# Mutating a minibinder against a PASTA domain-containing protein

The target is a PASTA domain-containing protein from a Bacillota bacterium, possibly a single domain of it.

Target sequence: MPAVAQIPDVLCFFAAEAEHLLRESGYQTSILYSLPPAGELKAGSALRVIRQRYRPEANVVEITVAPESWD

Starting design, a 77-residue minibinder: SRRRRRRRAFAQAVLNGDISAIEEEYDENRDVLRDILKDELKGLSDDLLDELADQKMQNVVSSGQISSLRKFILSIQ

Here is the predicted structure of the unmutated complex.
């Protein structure tokens, strides 16, 4: 544990909170969007993290975000 | 009712940071979390909801990240 950095679990967080927490923890962030087929978001829909992957070569945590509701 | 009590017990264990309580009733707690996720992420497929619930639960019991789960629970109040 002390010898290996633990990647913060930001699954289900609001995307902005996840990015903030990861950057505070020393990681770069990369955001991928999982959007509905029409590509439209309802006004006011929040984006939440539904997947996270660490890319050690760039010290980046890639988060995939999706709206809480769509169509 | 029984489902409401289970949800309340799950939330209380998470808020208390009680990893042992979460792990002791792992399958039941995972099912509760899945129901919570379905309510909050209505557009996700059942497969993605299952994967998300499993990953959150594993992060708690394998990596001790119950504070992450707590933060999520508090965000949906």
């Amino acid at each position: 544990m002390p010898a290996v950095a633990q990647i913060p679990d930001v699954l289900c967080f609001f995307a902005a909170e996840a990015e903030h927490l990861l950057r505070e923890s020393g990681y770069q962030t990369s955001i991928l969007y999982s959007l509905p087929p029409a590509g439209e978001l309802k006004a006011g829909s929040a984006l939440r993290v539904i997947r996270q992957r660490y890319r050690p070569e760039a010290n980046v945590v890639e988060i995939t975000v999706a709206p809480e509701s769509w169509d | 009712s029984r489902r409401r009590r289970r949800r309340r017990a799950f939330a209380q264990a998470v808020l208390n940071g009680d990893i042992s309580a979460i792990e002791e009733e792992y399958d039941e707690n995972r099912d509760v979390l899945r129901d919570i996720l379905k309510d909050e992420l209505k557009g996700l497929s059942d497969d993605l909801l299952d994967e998300l619930a499993d990953q959150k639960m594993q992060n708690v019991v394998s990596s001790g990240q119950i504070s992450s789960l707590r933060k999520f629970i508090l965000s949906i109040q």

The site combines a target loop running through D9, L11, C12 and F13 with strand residues R48 and I50 and another loop bearing E68. At the start, binder L44 and L52 lie against target I50, while binder K56, N59, Q65 and S68 gather around target D9. All structures and binding outcomes here are computed, not measured.

Each trial mutates the working design, the best binder so far. Target residues are labelled as such; all others are the binder's.

Trial 1. Consider V14I, Q55K and K56R. Relative to the starting design, predicted affinity is sharply lowered. Originally, Q55 rests on target L11, K56 forms a salt bridge with target D9, and V14 has no stable contact. The variant cannot be placed reliably, so its contacts are unknown and no single mutation can be blamed.

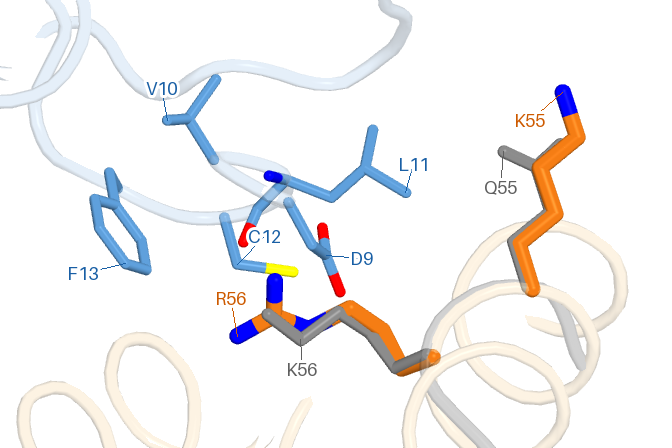
K56R and Q55K laid onto the earlier pose near target D9 and L11, with old side chains gray, new ones orange and target residues blue. Only one of the repeated predictions is pictured each time, with dashes for its possible hydrogen bonds; the text follows the consensus of the predictions, so the two can differ.

Trial 2. Under E40H and Q55E, predicted binding is better. H40 removes a negative charge close to target E68. E55 keeps the packing on target L11 and adds a salt bridge to target R53, while E51 gains one to target R51. Better charge matching plausibly explains the gain, though neither mutation is isolated. Both enter the working design.

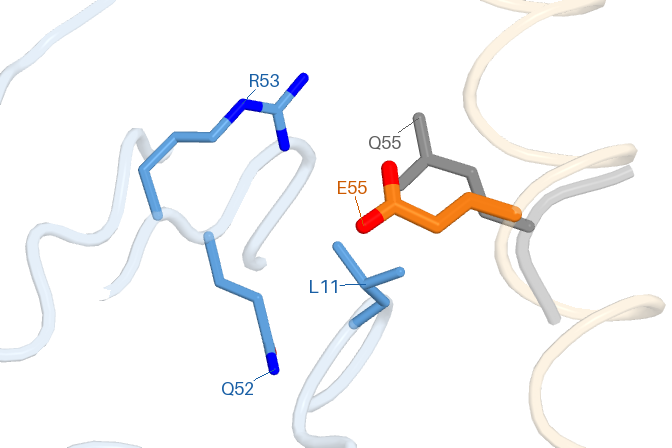
Q55E beside target L11, Q52 and R53.

Trial 3. After L37F, L52I and E55K, modelled binding deteriorates greatly. No dependable pose emerges. L37 had grazed target C12, and L52 had fitted against target L11, C12 and I50. Turning position 55 positive beside target R53 is one likely cost.

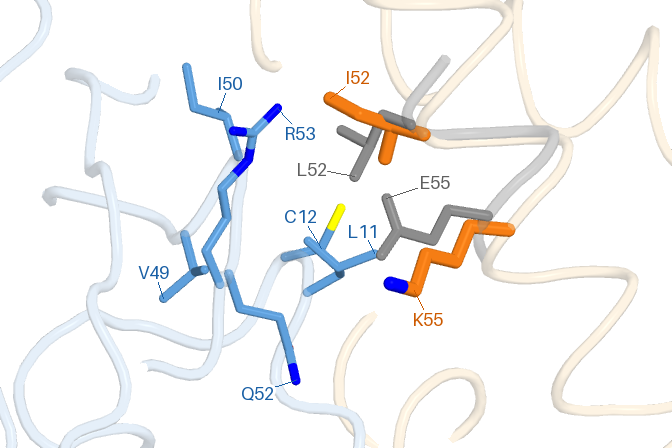
L52I and E55K near target L11, I50 and R53.

Trial 4. Consider L37M, E51L and F72L. Expected affinity falls far below that of the working design. L51 gives up salt bridges to target R51 and R53. Where F72 packed against target C12 and R48, the smaller L72 only brushes that cysteine, as does M37. The pose shifts, perhaps from losing both charge pairing and packing.

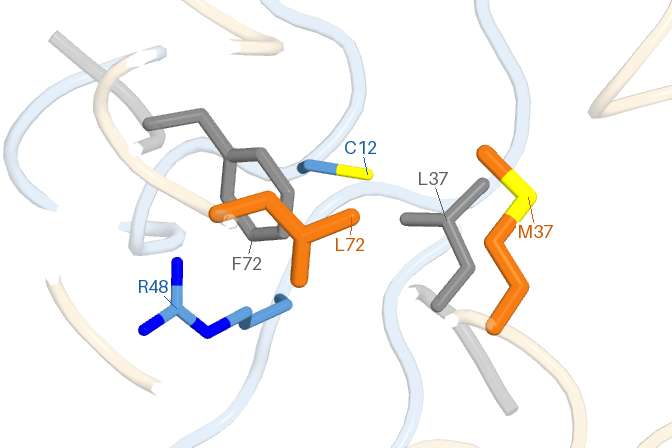
F72L and L37M with target C12 and R48.

Trial 5. Under K42Q, L52M and K56N, computed binding is worse. Q42 gains hydrogen bonds to target S45, P67 and E68, but M52 leaves target L11 and the short, neutral N56 loses the salt bridge to target D9. Q65 and S68 also release that aspartate's backbone. These losses seem to outweigh the new bonds.

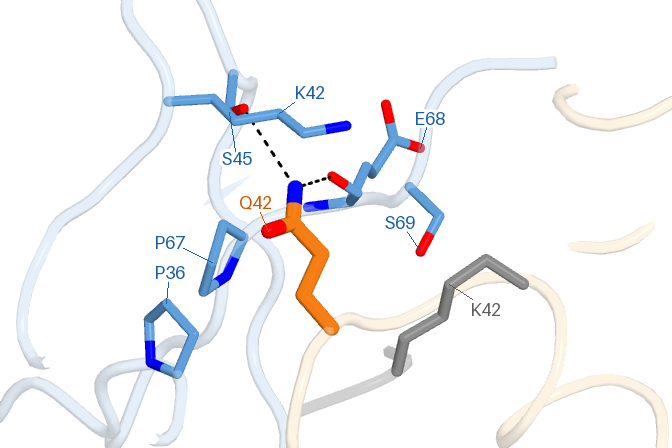
K42Q near target S45, P67 and E68, with the old binder laid onto the new pose.

Trial 6. After K56H, N59Y and K71V, predicted binding deteriorates severely. The variant has no trustworthy placement. K56 and N59 had engaged target D9, and K71 had paired with target E17, so removing both lysines probably leaves these acids without good partners.

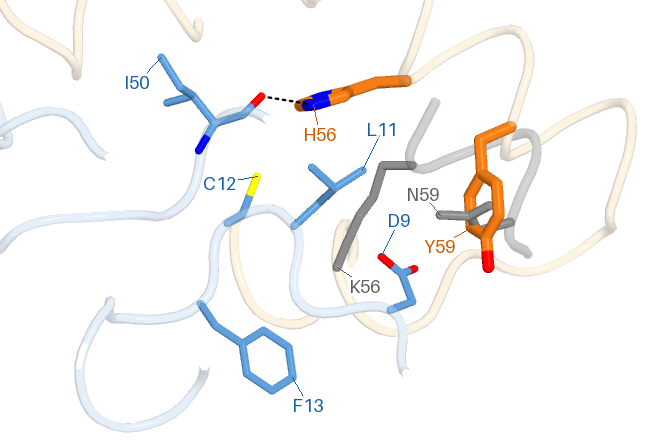
K56H and N59Y around target D9, L11 and F13.

Trial 7. Consider K56V, N59Y and F72D. Modelled affinity is greatly lowered, and the binder's position is uncertain. Valine cannot reproduce the salt bridge to target D9, and aspartate replaces a ring that covered target C12 and R48. Either change could hurt, as could the bulk of Y59.

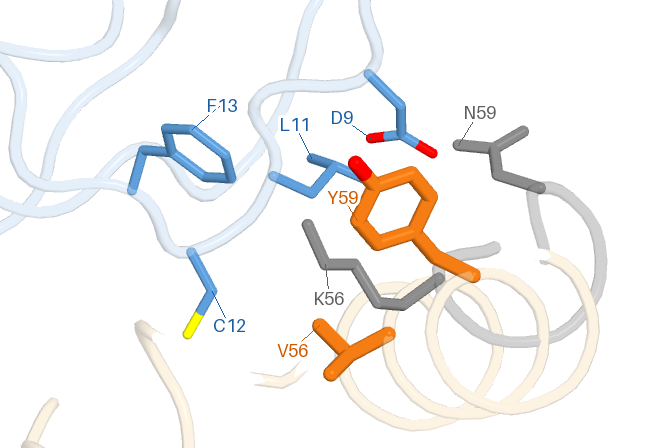
N59Y and K56V beside target D9, L11 and C12.

Trial 8. Under L37F, S68R and F72Y, binding is predicted to be worse. F37 sits more fully on target C12, and Y72 retains the old ring's partners. R68 lies along target P8, D9 and F13 but loses serine's hydrogen bond to the target D9 backbone. Extra packing apparently fails to make up for that bond.

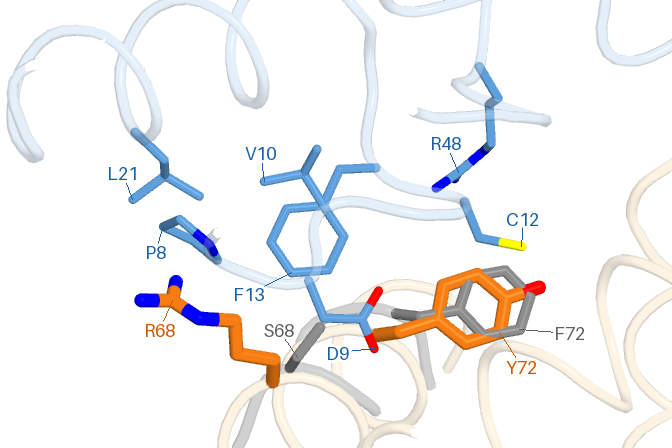
S68R and F72Y among target D9, C12, F13 and R48.

Trial 9. After L41V and E55L, expected binding deteriorates sharply. No credible complex is obtained. Valine shortens a side chain that reached target I50, and leucine cannot form the salt bridge that E55 made with target R53; both may contribute.

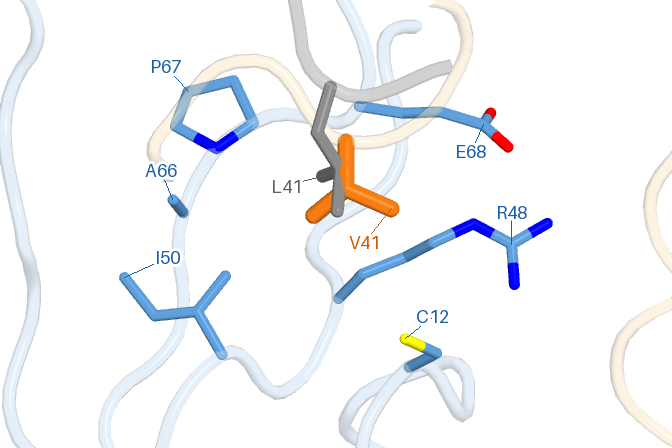
L41V near target R48, I50 and E68.

Trial 10. Consider L52Y and S75F. Computed affinity is much lower than the working design's, with no reliable pose. L52 had nestled against target L11, C12 and I50, and S75 had hydrogen-bonded to target R48. The rings may be too bulky, and phenylalanine lacks serine's hydroxyl.

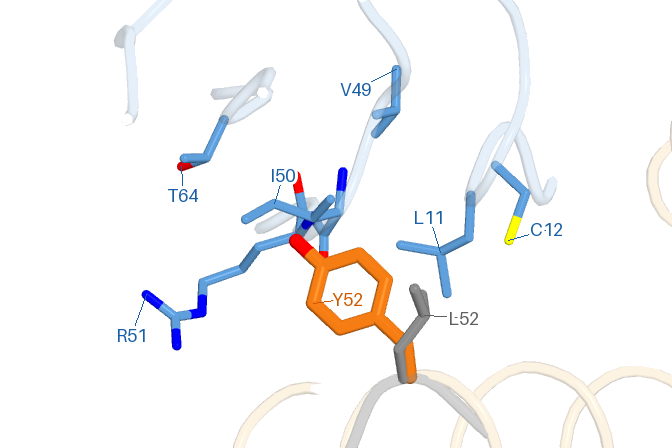
L52Y laid onto the earlier pose, beside target L11, C12 and I50.

Trial 11. Under D39K, S62K and I76L, modelled binding is better. Positions 39 and 62 make no lasting contact before or after, and L76 skims target R48 as I76 did. Meanwhile L41 leaves target I50, and E51 loses its salt bridge to target R51. The contacts do not explain the gain. All three mutations join the working design.

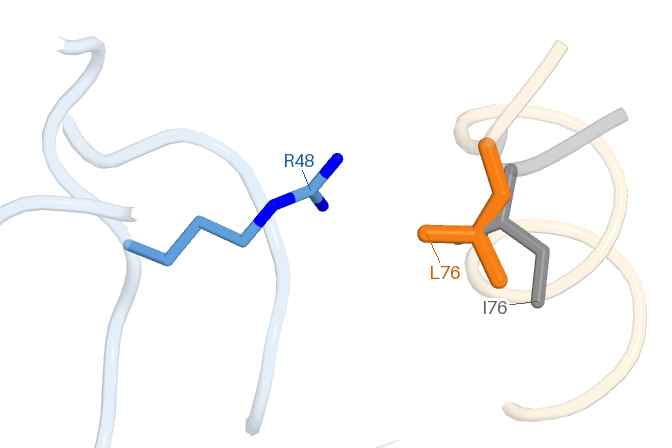
I76L next to target R48.

Trial 12. After L52V, Q65D and S75E, predicted binding remains comparable. V52 keeps target L11 and I50 but loses target C12, and D65 abandons the backbone hydrogen bonds to target I7 and D9. E75 gains a salt bridge with target R48 and packing on target F14, although it approaches the like charge of target E17. Gains and losses may cancel. The working design is unchanged.

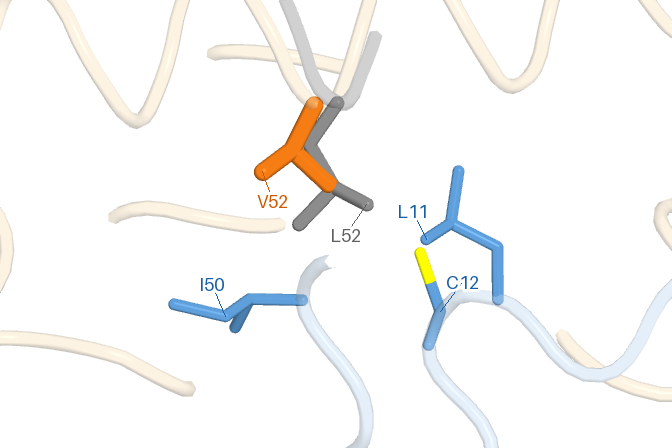
L52V with target L11, C12 and I50.

Trial 13. Consider G17L, E25N and L48E. Relative to the working design, expected affinity is raised. None of the old residues touches the target consistently, and of the new ones only E48 grazes it, at target S34. Contacts offer little explanation; an effect on the binder's own fold or charge is possible. All three mutations are carried forward.

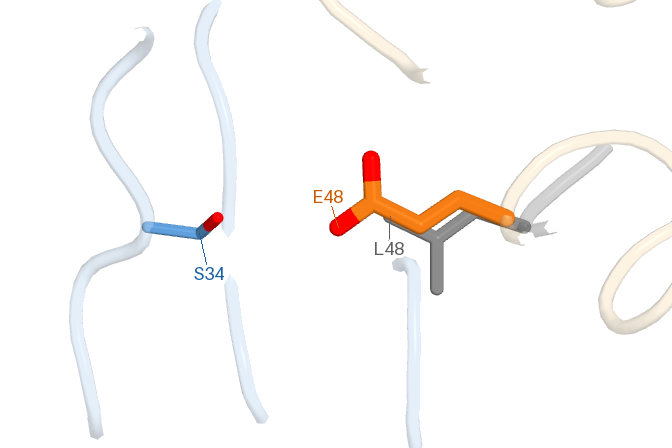
L48E beside target S34.

Trial 14. Under K56L and K71I, computed binding is far worse. L56 still rests on target L11 and I71 on target F13, but the salt bridges to target D9 and E17 vanish. So do the hydrogen bonds from positions 56 and 65 to the target backbone. Nonpolar packing alone seems a poor substitute for this pair of lysines.

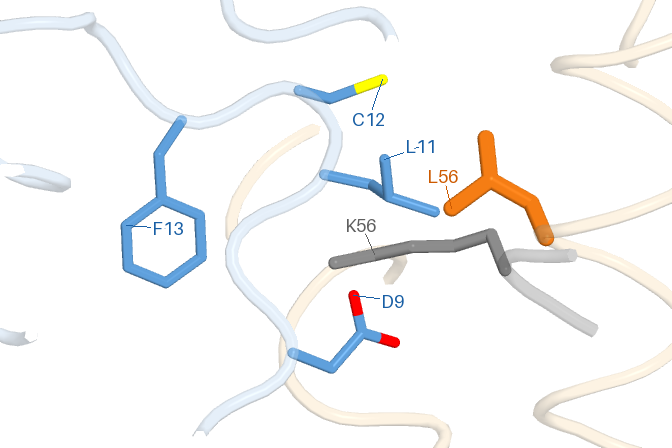
K56L near target D9 and L11.

Trial 15. After L44F, K56Y and F72L, modelled binding deteriorates heavily, leaving no dependable pose. L44 had leaned on target I50, and F72 on target C12 and R48. Losing the charge of K56 beside target D9 is again a plausible cause, though both resized nonpolar side chains may share the blame.

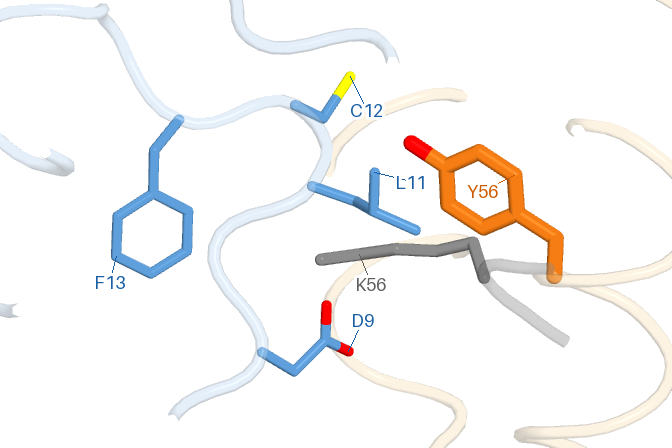
K56Y with target D9, L11, C12 and F13.

Trial 16. Consider K56N, Q65L and S68Y. Predicted affinity drops steeply, and the new contacts cannot be assigned. All three original side chains hydrogen-bond to the target backbone: K56 at target L11, Q65 at target I7 and D9, and S68 at target D9. Replacing them together probably dismantles the grip on this loop.

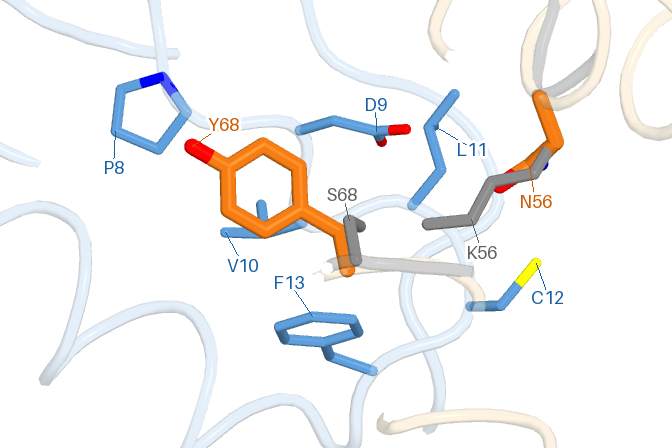
S68Y and K56N laid onto the earlier pose, near target D9, L11 and F13.

Trial 17. Under K56R, N59W and V60G, binding is expected to be far worse. No convincing placement results. Arginine keeps the charge that paired with target D9 but changes its geometry, while tryptophan replaces a compact hydrogen-bond partner of the same aspartate. V60 had no regular target contact, but glycine could loosen its helix.

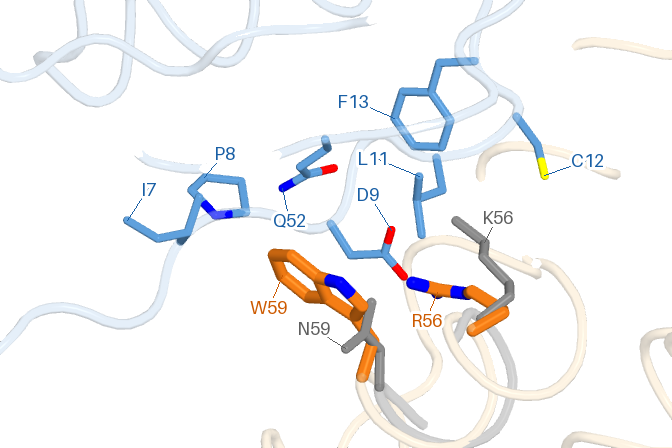
K56R and N59W laid onto the earlier pose, around target D9 and L11.

Trial 18. After L37E and L44D, computed binding deteriorates greatly. E37 loses a light touch on target C12, and D44 trades packing on target I50 for packing and a backbone hydrogen bond with target S34. Q65 also lets go of the target backbone. Despite new contacts from H40 and K42, acids appear ill suited to replace these leucines.

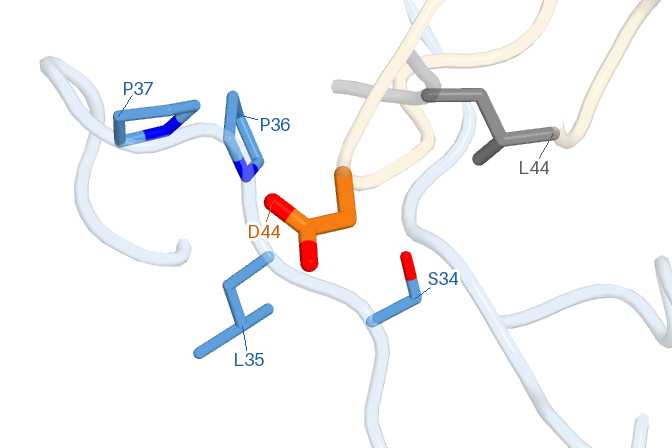
L44D near target S34 and P36, with the old binder laid onto the new pose.

Trial 19. Consider L52A, F72A and L76P. Modelled affinity is lowered by a wide margin. A52 scarcely reaches target I50, and A72 keeps target C12 but loses target R48. P76 meets target F14, while Q65 and S68 lose backbone hydrogen bonds to the target. The alanines probably leave the nonpolar patch underfilled, and proline may distort the helix end.

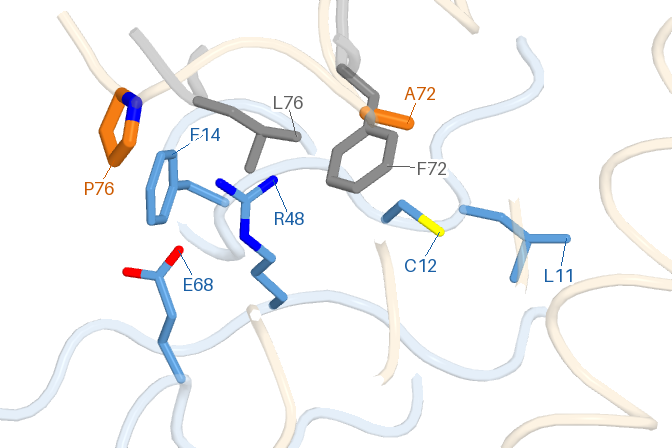
F72A and L76P among target C12, F14 and R48.

The best design overall comes from trial 13 and is predicted to bind far better than the start. It carries G17L, E25N, D39K, E40H, L48E, Q55E, S62K and I76L.

Final sequence: SRRRRRRRAFAQAVLNLDISAIEENYDENRDVLRDILKKHLKGLSDDELDELADEKMQNVVKSGQISSLRKFILSLQ

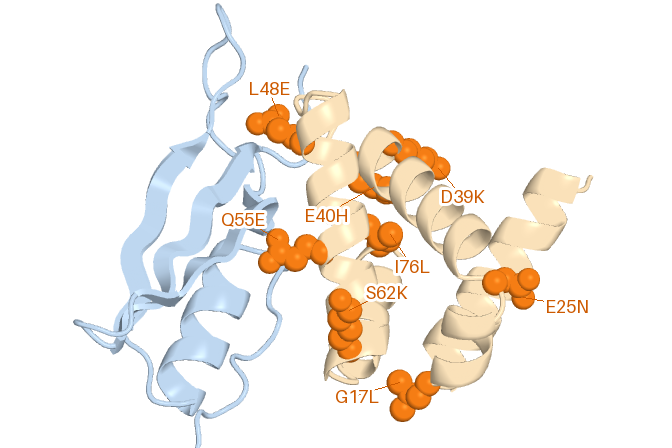
The final complex, with the target pale blue, the binder pale orange and side chains that differ from the start as orange spheres.

The predictions favor a polar grip on the target D9 loop beside a well-fitted nonpolar patch, although each position's role is inferred from grouped mutations. K56 supplies a salt bridge and a backbone hydrogen bond, and every variant replacing it fares worse, even with arginine. The amides of N59 and Q65 and the small hydroxyl of S68 complete the grip, though losing Q65 is tolerated alongside L52V and S75E. Leucines at 41, 44 and 52 cover target I50, with L52 also reaching target L11 and C12, and an aromatic ring at 72 spans target C12 and R48.

Around this core, the predictions favor matched charges: glutamate at 55 for target R53, lysine at 71 for target E17, a polar or possibly acidic residue at 75 for target R48, and no acid at 40 near target E68. They disfavor combinations that put lysine at 55, acids at 37, 44 or 72, bulky side chains at 52, 59, 68 or 75, or alanines in the nonpolar patch.